User: This site on a YdhG-like domain-containing protein from unclassified Candidatus Dadabacteria mixes positively charged arginines with aromatic rings and exposed backbone. How can an antibody Fv accommodate all of that?

Target: MTIDEYMAKVPAGRRGRVEEIMGRTRSWFPDARITIRYRIPTFVIGRNWVSVANQKGYVSVYTCSQEHIAPYIEKHPGIKHGTGCLNFRDRDEIDFGDLMEVVSRALTMKKA

Starting design: VH: QVQLQESGPGLVKPSETLSLTCTVSGYSSSDFYVENWIRQPFGKGLEWMGYIFNNGSIYFNPSLKNRVTISRDTSKNQFSLKLSSVTAADTAVYYCARIEGLSGFQYWGQGTTVTVSS VL: DIQMTQSPSSLSASVGDRVTITCRASQDIGEFLNWYQQKPGKAPKLLIYYADELQSGVPSRFSGSGSGTDYTFTISSLQPEDIATYFCQQSDSDLRTFGGGTKLEIK

Modelled complex:
């Protein structure tokens, strides 16, 4: 599966949001390798990664740790999240400045 | 920590469907997890059979010719394997295994032997 | 499919010896290479992930190195409890593949 094949399966109403998150991540980290893992788009630097997924009810940004997402959820307590992922519903605004910190931690932070 | 345990019949007749369940217990600190089935014929190597990602996405080893089904029951903390149209070549130890954000299989069940015989 | 070629298939060594096992991938898999220990009758146990990171609770005599296509697993000083079969495994692809294994025995 390619990135283009994945994007073709994203509903039209969600595609712009997924594209914007990916485009900004590419701009912030131009040296990251972009691939498909677990059938979702994944950015990789060395052993570090962040994934972007369209889900039934939201768009997810997956990371491997609470430490990566903590700055975002502290500032945005109404955003749905797991222990290492942010889940943006269609009605949720995305703060890309604060998202950049999450993505930066996921792609550059050594595992504790 | 997460613990995994396989269960199911140890003997299956040829042409029937092998059915196994893995029960997941213990504390998990990760929302990024992948549940897998892996098998090992006696004295031989390991063969990855397929996964189910926590968002429900599935992928199966093409070598199994679409005989594999993997499903999850989150209300029971279980995931299951079905392998259809079994032959003697499907006799193996079957493991469930889980990835939580690392590159490798961090948690394994103890394994269950399934013999395909008349 | 990414093929994993593991060498040697079997190895005999004495307690205290340095043991080296190699694994070669048919294409570049970066750092996405894992090593497992499997004792008879037991499930595999993850020892090393990301080619060189030790899993929690794994003794420091175990180490890994390599990138791209060539990877090495080392036991710096063999202990009696290290008798097992060792497997490499790649996770760069969704289709996971394992090396054929190395059976380690004590002389």

Model: Arginines invite carboxylates, rings invite hydrophobic contact, and backbone needs well-placed hydrogen bonds. Every structure here, and every judgement that binding rises, falls or holds, is computed rather than measured. Numbering is sequential along each chain; H: and L: mark the antibody's heavy and light chains, and unprefixed residues are the target's.

In the starting model, heavy-chain aromatics surround Tyr38, while light-chain carboxylates meet Arg33, Arg37 and Arg47. Each variant is built on and compared with the incumbent, the best design so far.

User: With H:Leu102Asp and L:Asp52Phe, is binding tightened or loosened?

Model: Seemingly neither, in the prediction. In CDR-H3, H:Asp102 forms a salt bridge with Lys111, which leucine only grazed. In CDR-L2, phenylalanine gives up the Arg47 salt bridge, and L:Glu31 loses its own. Gain and loss may cancel.

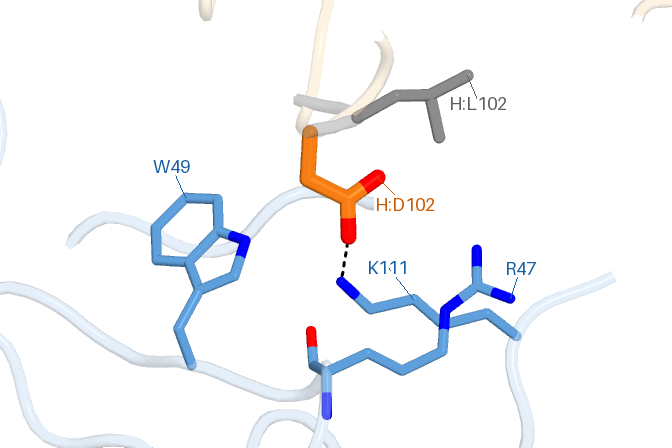
H:Leu102Asp near Arg47, Trp49 and Lys111, with the old side chain gray, the new one orange and target residues blue. Only one of the repeated predictions is pictured each time, with dashes for its possible hydrogen bonds; the description keeps to bonds found in a majority of the models.

User: Is the H:Asn55Tyr variant a stronger binder?

Model: No, it is predicted to bind about as well. This CDR-H2 position trades a hydrogen bond to Gln55 for ring contact with Tyr62, which H:Phe53 stops touching, apparently an even exchange.

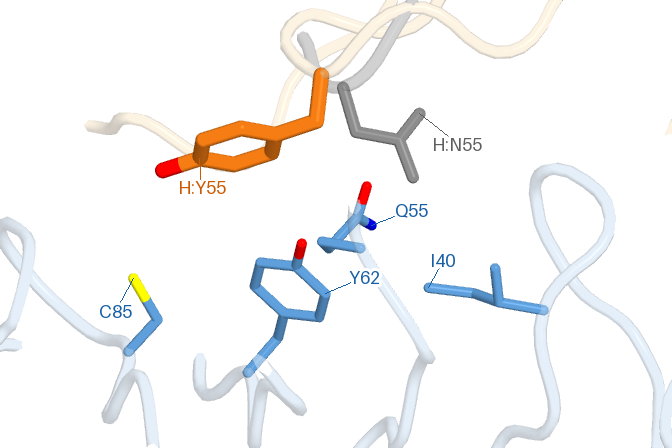
H:Asn55Tyr with Ile40, Gln55 and Tyr62.

User: Is H:Gly101Ala predicted to be the better binder?

Model: No, predicted comparable. The CDR-H3 glycine hardly reaches Trp49; alanine touches Cys64 instead, probably too small an addition to matter.

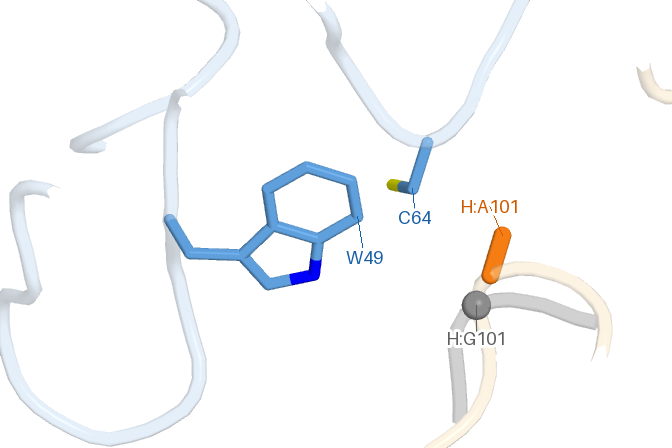
H:Gly101Ala with Trp49 and Cys64.

User: Comment on whether H:Tyr51Leu favours or disfavours binding.

Model: It strongly disfavours predicted binding. The CDR-H2 tyrosine lies against Tyr38, and with leucine no reliable binding arrangement emerges. Ring-to-ring contact may matter here.

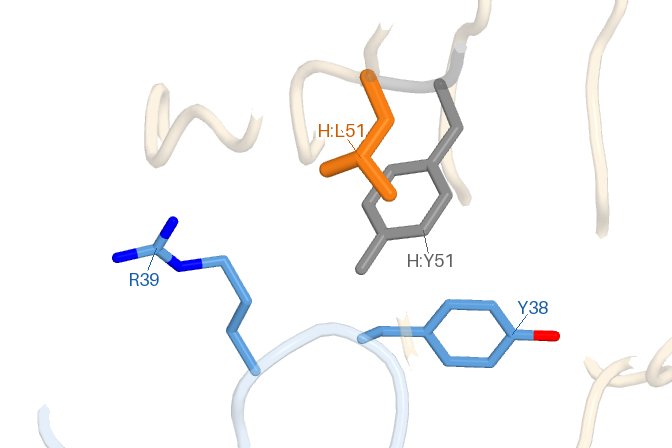
H:Tyr51Leu with Tyr38 and Arg39.

User: Should I expect H:Ile99Thr to leave binding intact, or change it?

Model: Expect a large change for the better; this becomes the incumbent. Both side chains only skim Tyr38, but H:Gly101 now hydrogen-bonds to it through its backbone, and H:Leu102 meets Arg37 and Tyr38. The smaller, more polar threonine may let CDR-H3 settle closer.

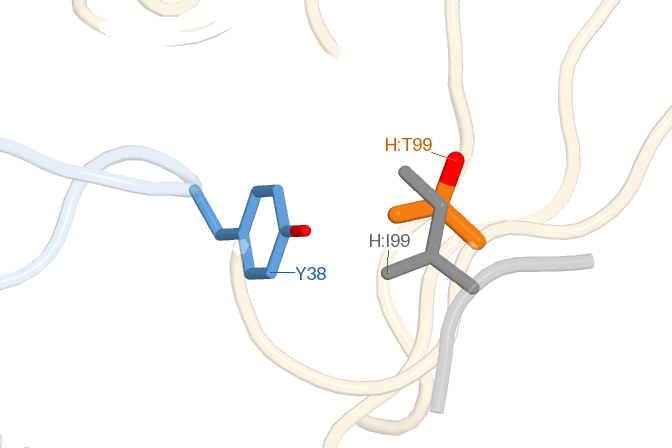
H:Ile99Thr beside Tyr38.

User: With H:Tyr59Lys and L:Ser91Gln, is binding tightened or loosened?

Model: Greatly loosened, by the look of the model. In CDR-H2, lysine replaces a ring resting against Arg39 with a like charge, plausibly repelling it. In CDR-L3, glutamine, like serine, makes only marginal contact, while L:Asp94 loses its packing against Arg37. Either replacement could be responsible.

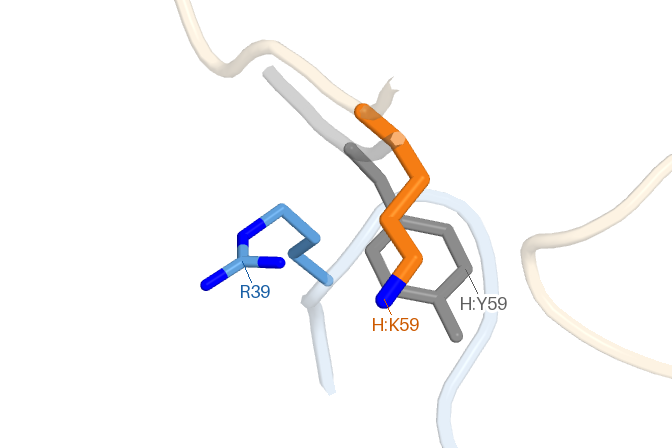
H:Tyr59Lys beside Arg39.

User: Is the H:Tyr51Arg variant a stronger binder?

Model: No, it is predicted to be far weaker. The incumbent's tyrosine touches Tyr38 and hydrogen-bonds to the Arg39 backbone; arginine yields no dependable complex. Losing the ring is again a likely cause, perhaps worsened by positive charge near Arg39.

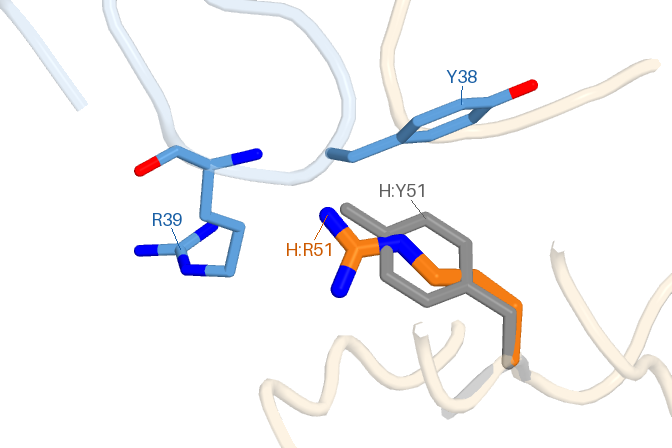
H:Tyr51Arg overlaid on the incumbent's pose, with Tyr38 and Arg39.

User: Is L:Glu31Leu predicted to be the better binder?

Model: No, predicted comparable. This CDR-L1 position loses its Arg47 salt bridge, as does L:Asp52, and leucine finds no lasting partner. L:Tyr50 picks up Gly46 and L:Glu53 leans against Arg47, possibly compensating.

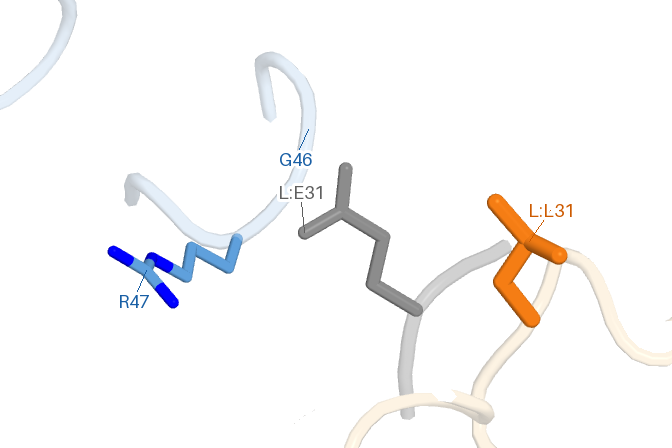
L:Glu31Leu with Gly46 and Arg47.

User: Comment on whether H:Tyr59Asp with L:Asp92Glu favours or disfavours binding.

Model: The pair favours predicted binding, and both carry forward. H:Asp59 turns simple contact with Arg39 into a salt bridge. In CDR-L3, the longer L:Glu92 keeps the Arg33 salt bridge and a backbone hydrogen bond to Arg37, but loses the Arg37 salt bridge. Complementing Arg39 fits the lysine result, though neither replacement is isolated.

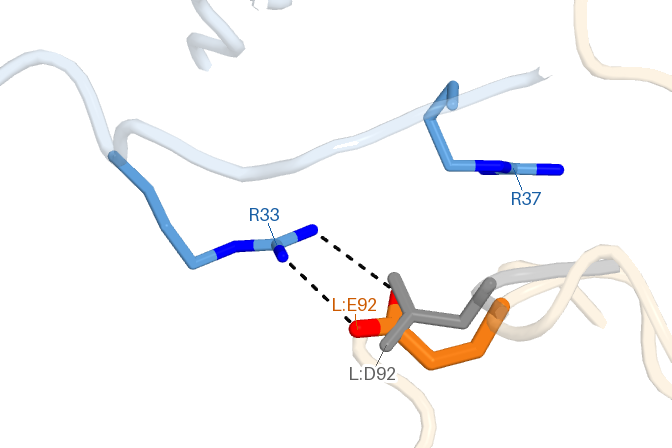
L:Asp92Glu with Arg33 and Arg37.

User: Should I expect H:Thr99Tyr to leave binding intact, or change it?

Model: Expect a large change for the worse. Tyrosine reaches Tyr38 as threonine scarcely does, but H:Leu102 loses that contact and H:Asp31 loses its backbone bond to Thr83. Bulk here probably crowds CDR-H3, consistent with threonine outdoing isoleucine.

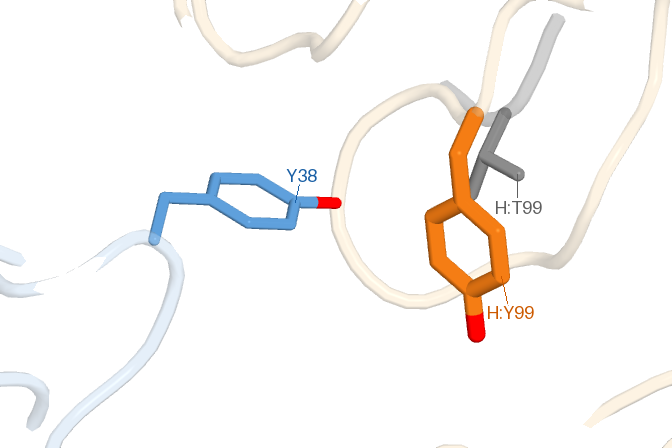
H:Thr99Tyr beside Tyr38.

User: With H:Ser57Asn, is binding tightened or loosened?

Model: Tightened, by the look of the prediction, making this the incumbent. The CDR-H2 serine only brushes Tyr38 and Arg39. Asparagine hydrogen-bonds to the Tyr38 backbone and rests against Arg39, so its longer reach and amide seem to suit this stretch.

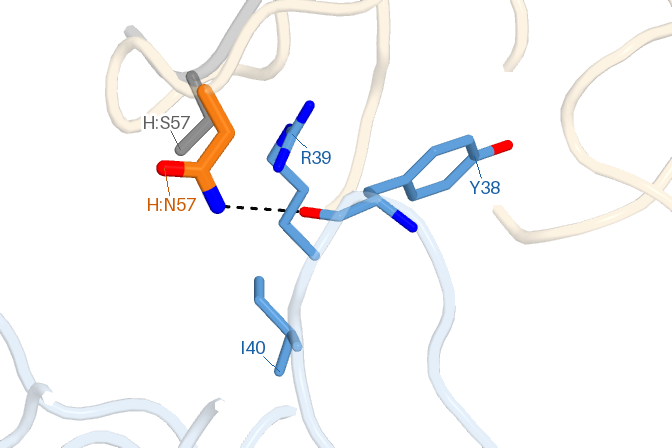
H:Ser57Asn with Tyr38, Arg39 and Ile40.

User: Is the L:Ser93Thr variant a stronger binder?

Model: No, it is predicted to bind about as well. Both CDR-L3 side chains sit at the fringe of Arg37, so the added methyl presumably has little to do.

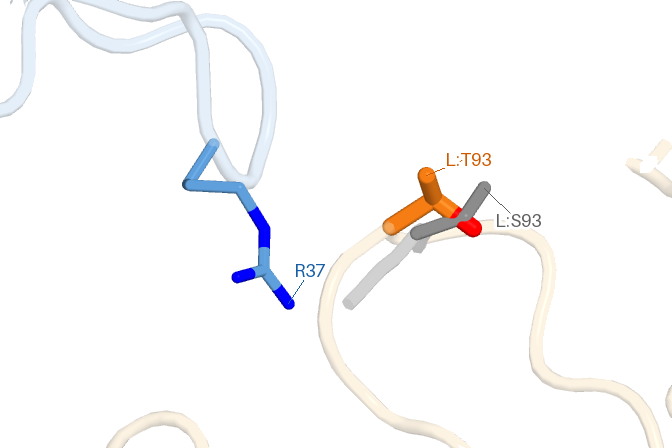
L:Ser93Thr beside Arg37.

User: Is H:Asp31Thr with L:Asp94Asn predicted to be the better binder?

Model: No, predicted worse. In CDR-H1, threonine stays against Gly82 and Thr83 but loses Gly84, Cys85 and part of the hydrogen bonding to Thr83. In CDR-L3, neutral asparagine disengages, giving up the Arg37 salt bridge and the bond to Tyr38's backbone. Either loss could explain it.

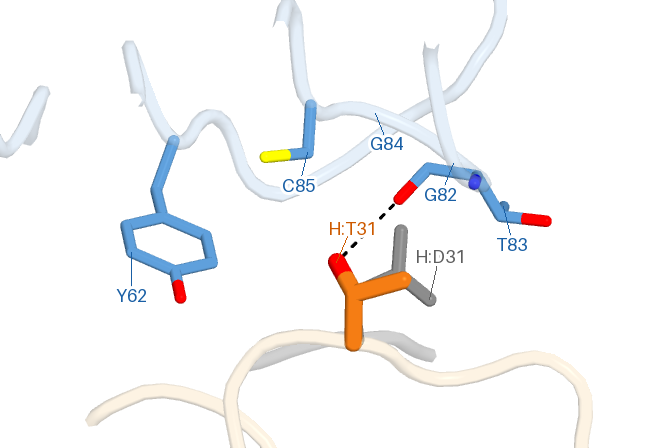
H:Asp31Thr with Gly82, Thr83, Gly84 and Cys85.

User: Comment on whether H:Asp31Phe favours or disfavours binding.

Model: It is predicted to do neither. Phenylalanine sheds the carboxylate's hydrogen bonds but keeps contact with Gly82 and a backbone bond to Thr83, while H:Ser29 and H:Ser30 find new partners. The acid seems dispensable, which casts suspicion on L:Asp94Asn in the previous pair without clearing threonine.

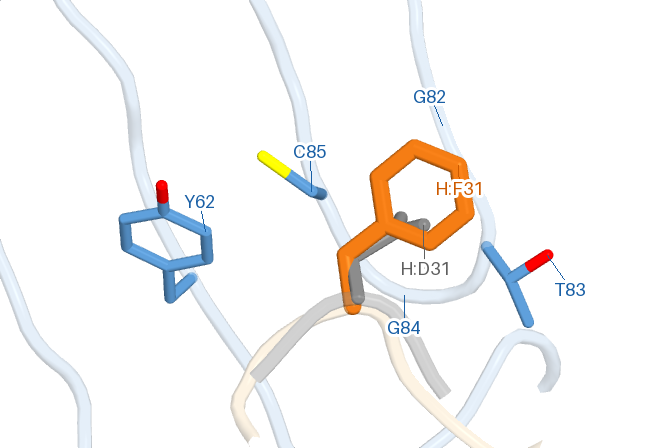
H:Asp31Phe with Gly82, Thr83, Gly84 and Cys85.

User: Should I expect L:Tyr50Ile with L:Asp94Ser to leave binding intact, or change it?

Model: Expect a change for the worse. In CDR-L2, isoleucine still touches Arg47, but the backbone hydrogen bond to it goes. L:Ser94 holds Tyr38 yet loses Arg37. Removing this carboxylate again accompanies a predicted decline, though again alongside another replacement.

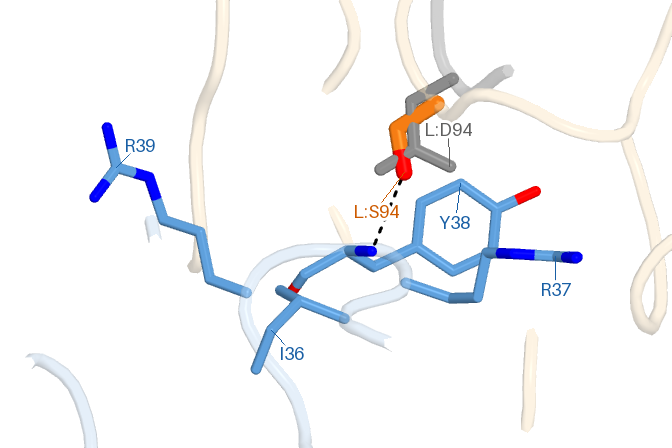
L:Asp94Ser with Arg37, Tyr38 and Arg39.

User: With H:Tyr51Leu on the present incumbent, is binding tightened or loosened?

Model: Loosened, by the look of the model. This time leucine does contact Tyr38, but L:Arg96 no longer lies against that ring, and L:Glu31 and L:Tyr50 lose bonds to Arg47. Hydrophobicity alone seems a poor substitute for tyrosine's broad, flat shape.

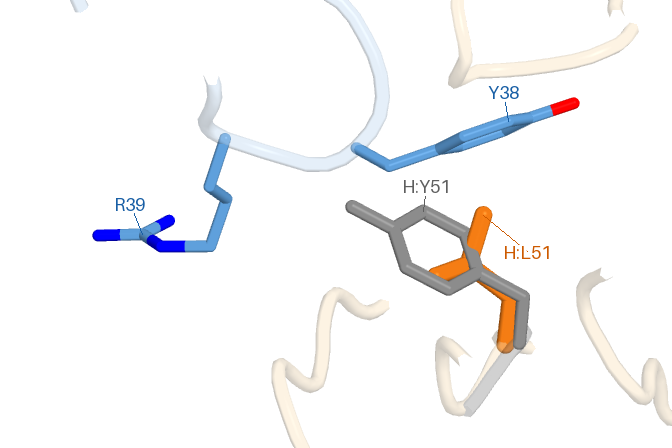
H:Tyr51Leu with Tyr38 and Arg39.

User: Is the H:Phe32Val variant a stronger binder?

Model: No, it is predicted to be weaker. The CDR-H1 phenylalanine spans Tyr38, Trp49, Ser51 and Tyr62. Valine reaches only Trp49 and Tyr62, probably leaving this aromatic patch underfilled.

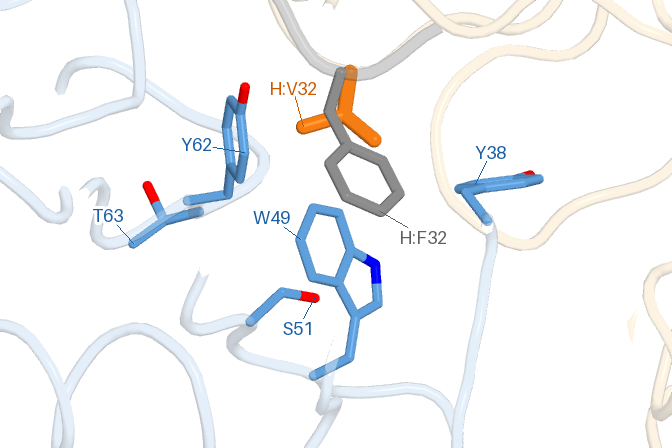
H:Phe32Val with Tyr38, Trp49, Ser51 and Tyr62.

User: Is L:Ser91Leu predicted to be the better binder?

Model: No, predicted worse. Its backbone bond to Arg37 survives, so the position's own contacts do not explain the drop. Elsewhere, H:Ile58 loses its bond to Arg39, and L:Glu31 and L:Tyr50 lose theirs to Arg47. Extra bulk may shift the loops, as glutamine might also have done.

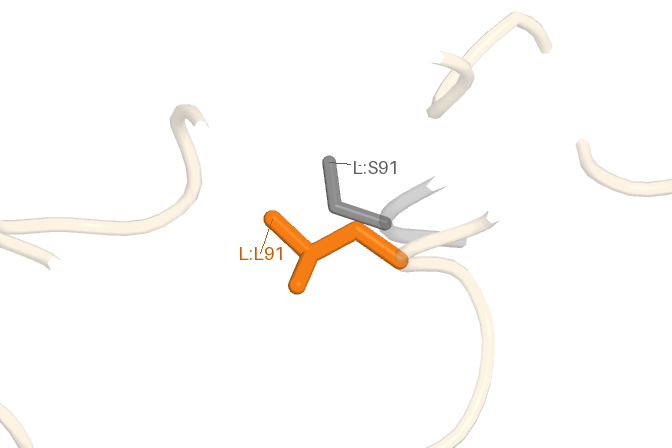
L:Ser91Leu, with no target residue near enough to draw.

User: Which design comes out best, and what does this target want?

Model: The best carries H:Ile99Thr, H:Tyr59Asp, L:Asp92Glu and H:Ser57Asn. It is predicted to bind far better than the start, with a confidently modelled interface.

Final design: VH: QVQLQESGPGLVKPSETLSLTCTVSGYSSSDFYVENWIRQPFGKGLEWMGYIFNNGNIDFNPSLKNRVTISRDTSKNQFSLKLSSVTAADTAVYYCARTEGLSGFQYWGQGTTVTVSS VL: DIQMTQSPSSLSASVGDRVTITCRASQDIGEFLNWYQQKPGKAPKLLIYYADELQSGVPSRFSGSGSGTDYTFTISSLQPEDIATYFCQQSESDLRTFGGGTKLEIK

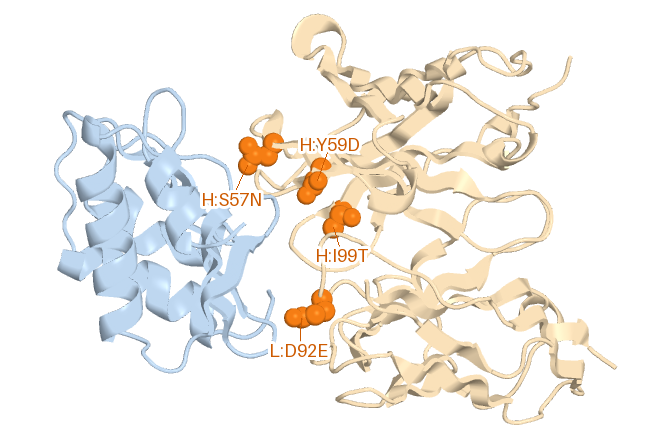
The final complex, with the target pale blue, the binder pale orange and side chains differing from the start as orange spheres.

The predictions favour an aromatic core around Tyr38, with tyrosine at H:51 and phenylalanine at H:32, alongside H:Phe53. They favour small, polar threonine at H:99, apparently leaving room for H:Gly101 and H:Leu102 to engage, and asparagine at H:57 to bond with the Tyr38 backbone.

Around that core they favour carboxylates facing arginines: H:Asp59 for Arg39, L:Glu92 for Arg33 and L:Asp94 for Arg37, although this evidence comes from paired replacements. Individual salt bridges to Arg47 look more expendable, and H:31, H:55 and L:93 tolerate some change.

They argue against removing the core rings, adding bulk at H:99 or L:91 and, less certainly, placing positive charge beside Arg39 or neutralising L:Asp94.